User: An arginine in the flagellar FliJ protein faces a cluster of acidic side chains on an 82-residue minibinder.

The target is FliJ: MTRPAQQLDPVIELAERRRDEALAECARQQQAQRQAQEQMDQLSSYADEASRRFAERGAVGVNVALLMNHRQFMAKLEHAMDFQQGVLADHARRVDQAQAAVVDAERELASLRKYAARQMEAWQQKLQRREQKHTDEMAQNIHRRRLENDSSFQPMSSS

The starting binder is: SKEEIKKAQELTMIHFLIRPAALWAKFKKKGLDPDLVPDVLEKGIGEMTEAAQEGDDEKFAEAAKKLQKDHEELLEKAKAAN

The predicted pose of the binder on its target:
């Protein structure tokens, strides 16, 4: 009864592990992408806050040193946001790749499971036909044996 | 080489700007003074930039160490605030 499943179980188990590994990798890449996006959002908020703080200082008066420090800091923030945009693009590519790997692993597993189910069903049908033939043969033997006993002298040992 | 050092210094400043982004949001959420984070960062980046413009690598490293220490102090302040 287990011959088709016994041959296919190791292959299906390997495919299940590969599917689970792909899912885990995809989750890791998506988390890294979310963290990188949160950093970008916080950098953008930082730039807005720095601009607002400088405007408040300007309302009271600003000297050349404060203006130069502000311009320099904003340039560094813009550079950091440009760097982070490149990080986000890389994460987007890695997430796409991980998602494609999940799809591929799920397709492979589904194909193997369908094949195994068909093999098991075919084997069960063969077994059912063998059992029906055996039952039919037993009925014929009982019927034949009854006719033989009716037509000949038989002691109790025939029972 | 001097060019490699300048590139490494620029990346260092970028990483200091990216690393505390979550800290600013945490200060606002916990009701701490939100100006503490940008004040520390603006001063530290300014000192590092000045040192890089002067070509003073030791002054740059000292400013980076100080900013790292200040960042760690802000992290501890955020952790202590519940």

What surrounds that arginine?

Expert: Target Arg53 lies on a helical surface with the aromatic Tyr46, Phe73 and Phe83 and the charged Glu49 and Lys76. Binder helices 1 and 2 lie across it. All structures and binding outcomes here come from a predictive model, not from measurement.

User: Binder Leu11, in helix 1, grazes target Phe83. What does p.Leu11Tyr do to engagement?

Expert: Probably nothing, by prediction, so the parent sequence, the best design so far, stays. Tyr11 rests against Phe83, but this aromatic contact seems to add little.

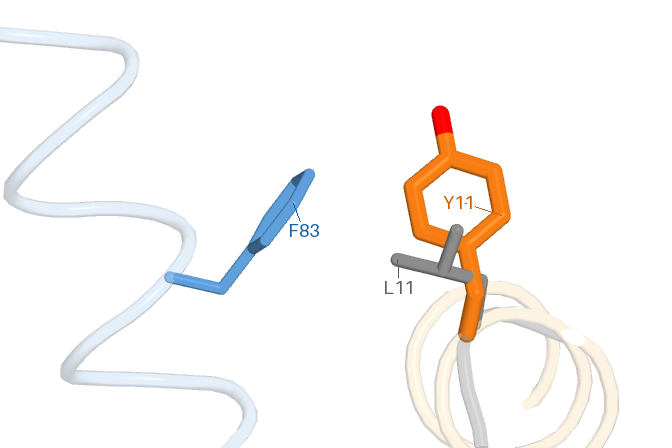
The p.Leu11Tyr replacement beside target Phe83, with the old side chain gray, the new one orange and target residues blue. Throughout, dashed lines are the polar contacts of just the one model drawn; the description keeps to bonds found in a majority of the models.

User: Binder Ala21 touches target Gln42, and Leu41, in helix 2, meets target Tyr46 and Phe73. Would a mutant with p.Ala21Thr and p.Leu41Phe bind better or worse?

Expert: Worse than the parent sequence, the model predicts, so both are dropped. No reliable pose emerges. Either larger side chain might crowd the interface, but their effects cannot be separated.

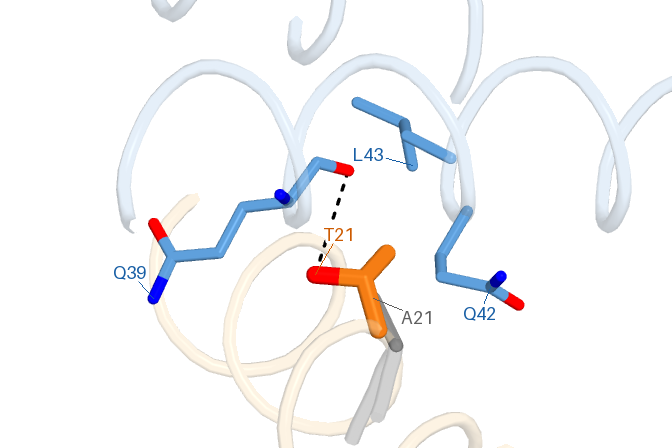
The p.Ala21Thr replacement with target Gln39, Gln42 and Leu43.

User: Would p.Ala21Glu alone, at that Gln42 contact, be a step backward?

Expert: Yes, predicted binding worsens greatly, and Ala21 stays. This mutant cannot be placed with confidence either. Both results fit a space too tight for much more than alanine, and burying a charge may add to the cost.

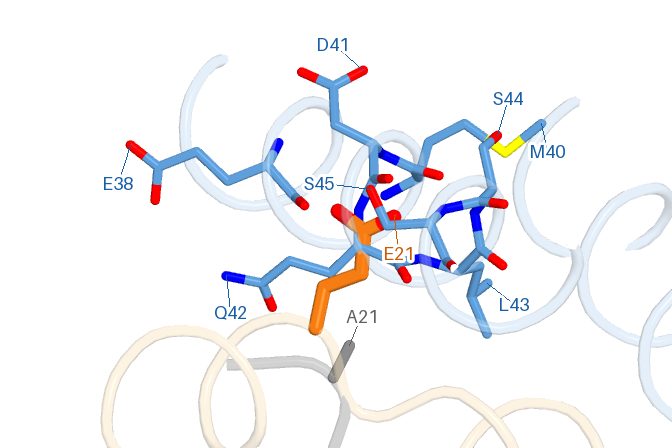
The p.Ala21Glu mutant laid onto the earlier pose, near target Gln42, Leu43 and their neighbors.

User: In binder helix 2, Pro38 contacts target Tyr46 and Arg53, while Val40 has no lasting target contact. Give me a call on p.Pro38Met with p.Val40Ala: keep, cut or indifferent?

Expert: Keep; computed binding improves, and both enter the parent sequence. Met38 retains those contacts and adds target Glu49 and Ala50, while Ala40 stays off the target. The long, flexible methionine plausibly fills space that proline leaves open, though this mutant does not isolate its effect.

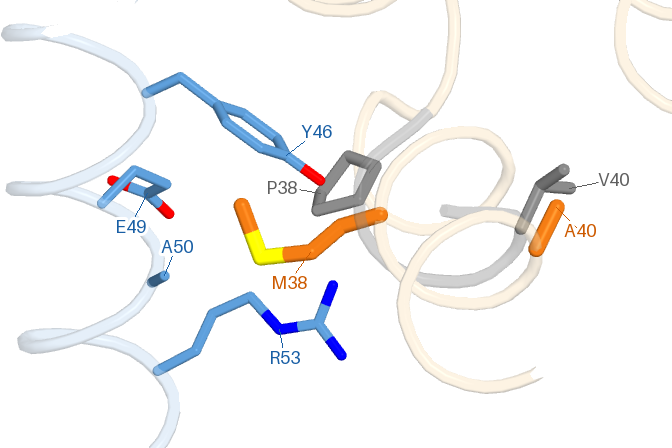
The p.Pro38Met and p.Val40Ala replacements with target Tyr46, Glu49, Ala50 and Arg53.

User: Binder Glu42 forms salt bridges with target Arg53 and Arg57 and leans on Phe73. Is p.Glu42Asp better, worse or the same?

Expert: Far worse in predicted binding, so Glu42 stays. Asp42 still touches Phe73 but loses the salt bridges. Aspartate has the same charge on a chain one carbon shorter, which suggests that reach matters here.

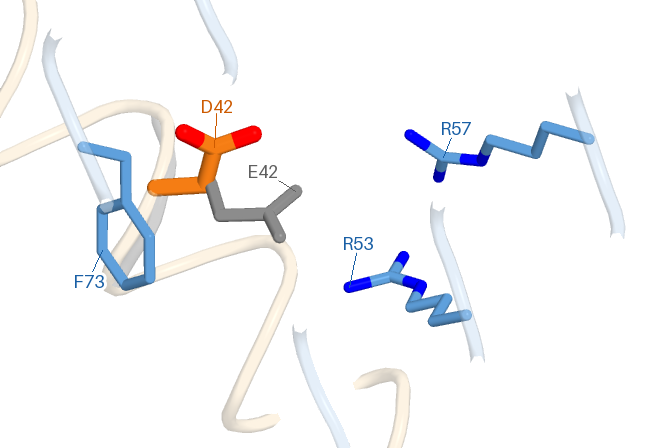
The p.Glu42Asp replacement with target Arg53, Arg57 and Phe73.

User: Binder Pro34, in helix 2, makes no consistent target contact. Predict the consequence of p.Pro34Ile.

Expert: Stronger engagement is expected, and Ile34 joins the parent sequence. It packs against target Glu49. Elsewhere, binder Ile18 gains target Gln39 and Leu43, and binder Trp24 gains Gln42. The benefit may come from both added nonpolar surface and a resettling of helix 1.

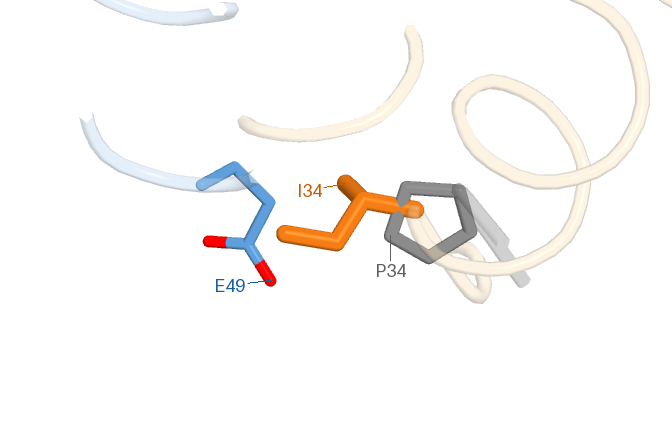
The p.Pro34Ile replacement with target Glu49.

User: Binder Glu10 pairs with target Lys76 and both touches and hydrogen-bonds to His79; binder Gln53 brushes target Gln72. Would p.Glu10Ser with p.Gln53Glu bind better or worse?

Expert: Neither; modelled binding is about the same, and the pair is set aside. Ser10 only skims His79, Glu53 still brushes Gln72, and binder Ile18 picks up target Ala80. The polar contacts of Glu10 look dispensable, unless the other changes compensate.

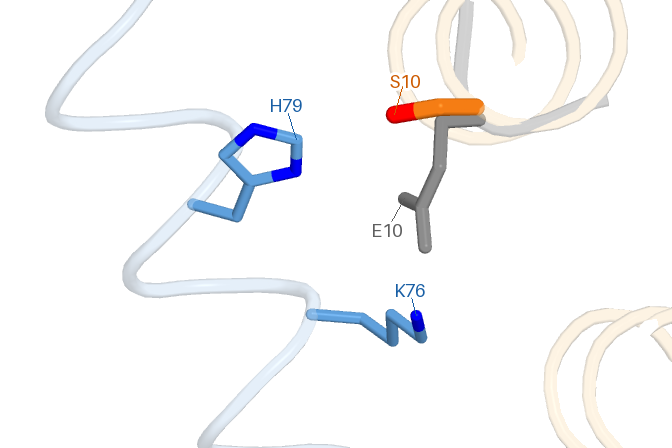
The p.Glu10Ser replacement with target Lys76 and His79.

User: Binder Ala52, in helix 2, has no stable partner on the target. Would p.Ala52Gln be a step backward?

Expert: No, the prediction is more like standing still, so Ala52 remains. Gln52 just reaches target Lys76, while binder Trp24 loses its packing against target Ser45 and Glu49. These shifts may be minor or may cancel.

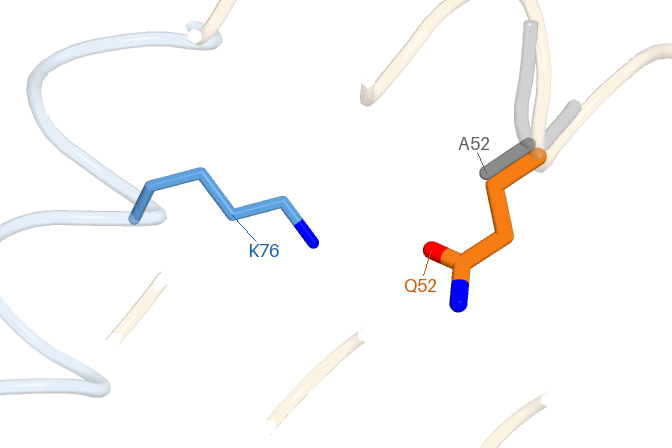
The p.Ala52Gln replacement with target Lys76.

User: Binder Pro20, in helix 1, lightly touches target Gln42. Keep, cut or indifferent on p.Pro20Met?

Expert: Keep; predicted binding improves, and Met20 is carried forward, although it makes no steady target contact itself. Binder Ala21 gains target Leu43 and Tyr46, and binder Ala25 gains Gln42, while binder Glu10 lets go of His79 and Trp24 of Gln42. Proline interrupts a helix's backbone hydrogen bonding, so removing it may let helix 1 sit better.

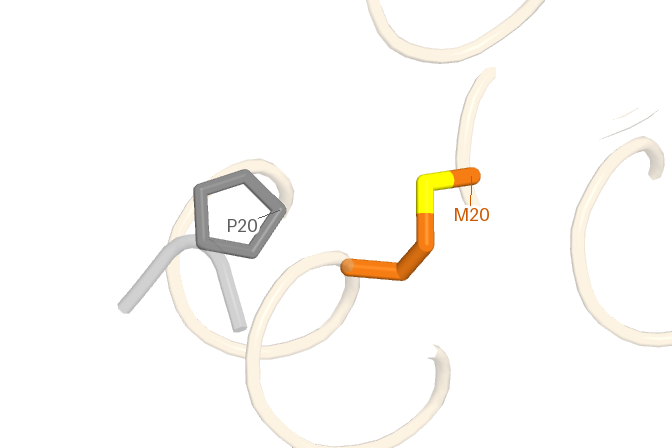
The p.Pro20Met replacement, with the old binder laid onto the new pose and no target residue near enough to draw.

User: Binder Asp35 forms a salt bridge with target Arg53. Is p.Asp35Glu better, worse or the same?

Expert: About the same in the model, so Asp35 stays. Glu35 lies against Arg53 and bridges to both it and target Arg57. Extra salt bridges may gain little where water competes for the charges.

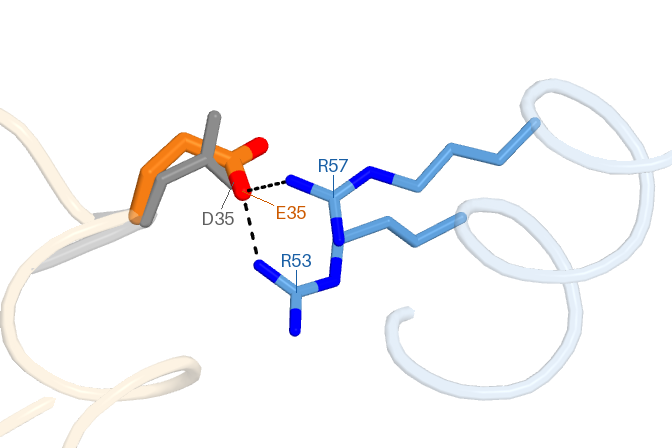
The p.Asp35Glu replacement with target Arg53 and Arg57.

User: Binder Leu11 now rests on target Phe83. What follows for engagement from p.Leu11Val?

Expert: No real change is expected, and Leu11 is retained. The shorter valine loses steady contact with the target, suggesting that this contact contributes little.

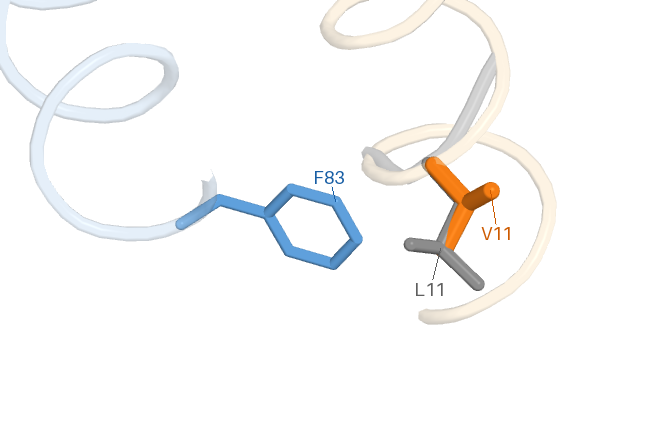
The p.Leu11Val replacement with target Phe83.

User: With Leu11 against Phe83 in this parent sequence, would p.Leu11Tyr now bind better or worse?

Expert: Neither, by prediction, so leucine stays again. Tyr11 preserves the Phe83 contact. With smaller and larger side chains both tolerated, the position seems peripheral.

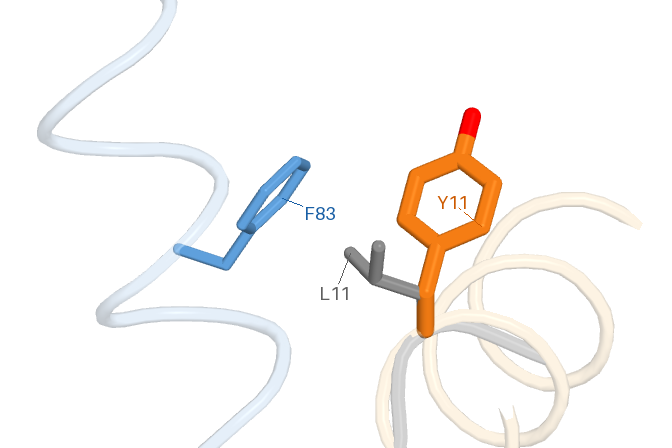
The p.Leu11Tyr replacement with target Phe83.

User: Binder Asp39 bridges to target Arg53 and Arg57. Would p.Asp39Phe set the binder back?

Expert: No, computed binding stands still, and the parent sequence is unchanged. Phe39 has no persistent target contact, binder Glu42 loses its bridge to Arg53, and binder Ile34 gains packing on that arginine. The new packing might compensate, but the contacts do not clearly explain this tolerance.

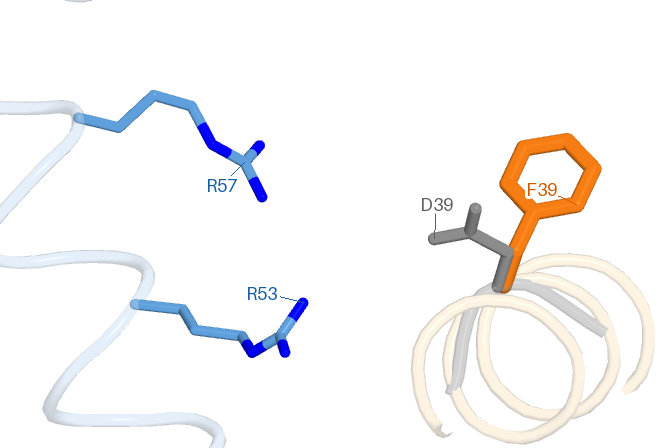
The p.Asp39Phe replacement with target Arg53 and Arg57.

User: Binder Ala40 is off the interface, and binder Gln53 grazes target Gln72. What is the call on p.Ala40Val with p.Gln53Lys?

Expert: Indifferent; predicted binding is flat, and neither is adopted. Lys53 hydrogen-bonds to Gln72, and Val40 remains off the target. Restoring valine at no apparent cost points to Met38 as the source of the earlier gain, although Lys53 could mask a loss.

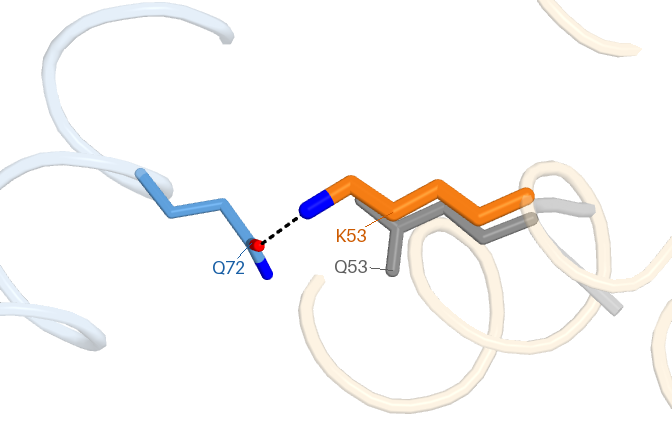
The p.Gln53Lys replacement with target Gln72.

User: Binder Trp24 covers target Ser45, Tyr46 and Glu49, and binder Asp35 pairs with Arg53. Is p.Trp24Phe with p.Asp35Glu better, worse or the same?

Expert: The same, as modelled, so neither is kept. Phe24 covers the same residues, and Glu35 again lies on Arg53 and bridges to both arginines. A smaller ring apparently suffices.

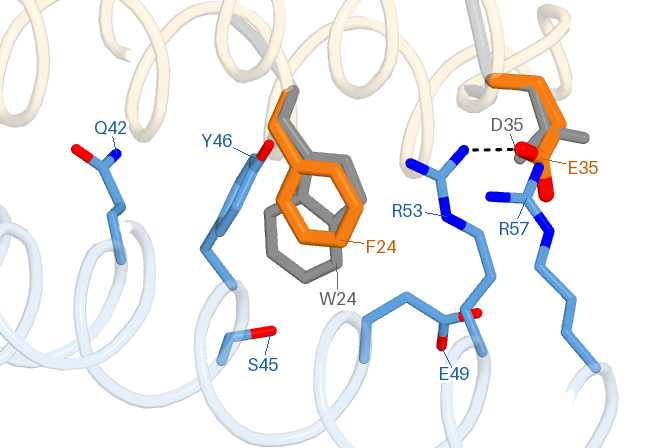
The p.Trp24Phe and p.Asp35Glu replacements with target Gln42, Ser45, Tyr46, Glu49, Arg53 and Arg57.

User: Predict the consequence of p.Trp24Lys, which removes the ring from that same patch.

Expert: Engagement is predicted to hold level, and Trp24 stays. Lys24 hydrogen-bonds to target Ser45 and lies along Tyr46, while binder Lys28 gains a salt bridge with target Glu49. Polar contacts may substitute for the lost ring packing.

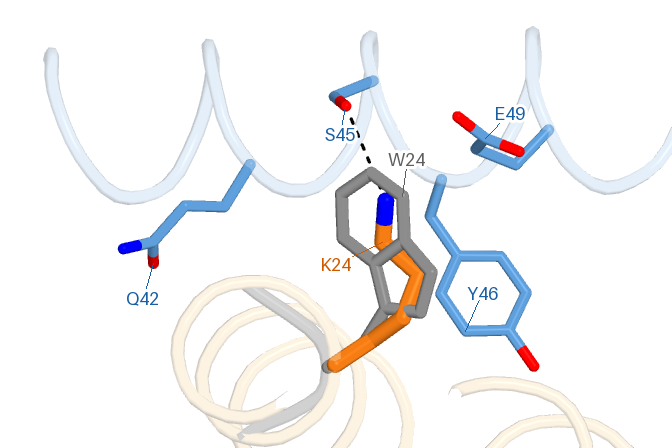
The p.Trp24Lys replacement with target Gln42, Ser45, Tyr46 and Glu49.

User: Which design is best overall?

Expert: The one carrying p.Pro20Met, p.Pro34Ile, p.Pro38Met and p.Val40Ala. It is predicted to bind far better than the start, with a confidently modelled interface.

Its sequence is: SKEEIKKAQELTMIHFLIRMAALWAKFKKKGLDIDLVMDALEKGIGEMTEAAQEGDDEKFAEAAKKLQKDHEELLEKAKAAN

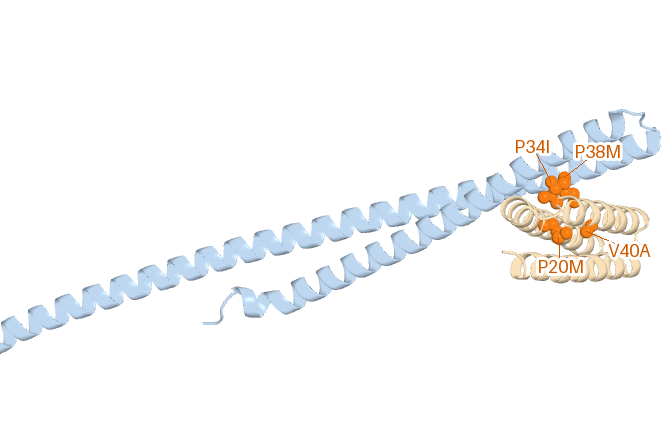
The whole final complex, with the target pale blue, the binder pale orange and side chains that differ from the start as orange spheres.

User: What does this target want from a binder?

Expert: The predictions favor a nonpolar face spread over two helices. Binder Ile14, Leu17 and Ile18 cover target residues including Phe83, Ala80, Leu77 and Leu43, while binder Leu41 and Ile45 meet Phe73. That picture rests on modelled contacts, since none of these positions is replaced alone.

They also favor a small residue at binder position 21, hydrophobic side chains at 34 and 38 near target Glu49, and a glutamate at 42 long enough to reach the target's arginines. Every improvement removes a helical proline, so backbone shape may matter alongside packing. Binder positions 10, 11, 24, 35, 39, 52 and 53 tolerate the replacements tried, and added polar contacts there bring no predicted gain.

On these predictions, avoid proline at binder positions 20, 34 and 38, bulk or negative charge at 21, and a shortened acid at 42.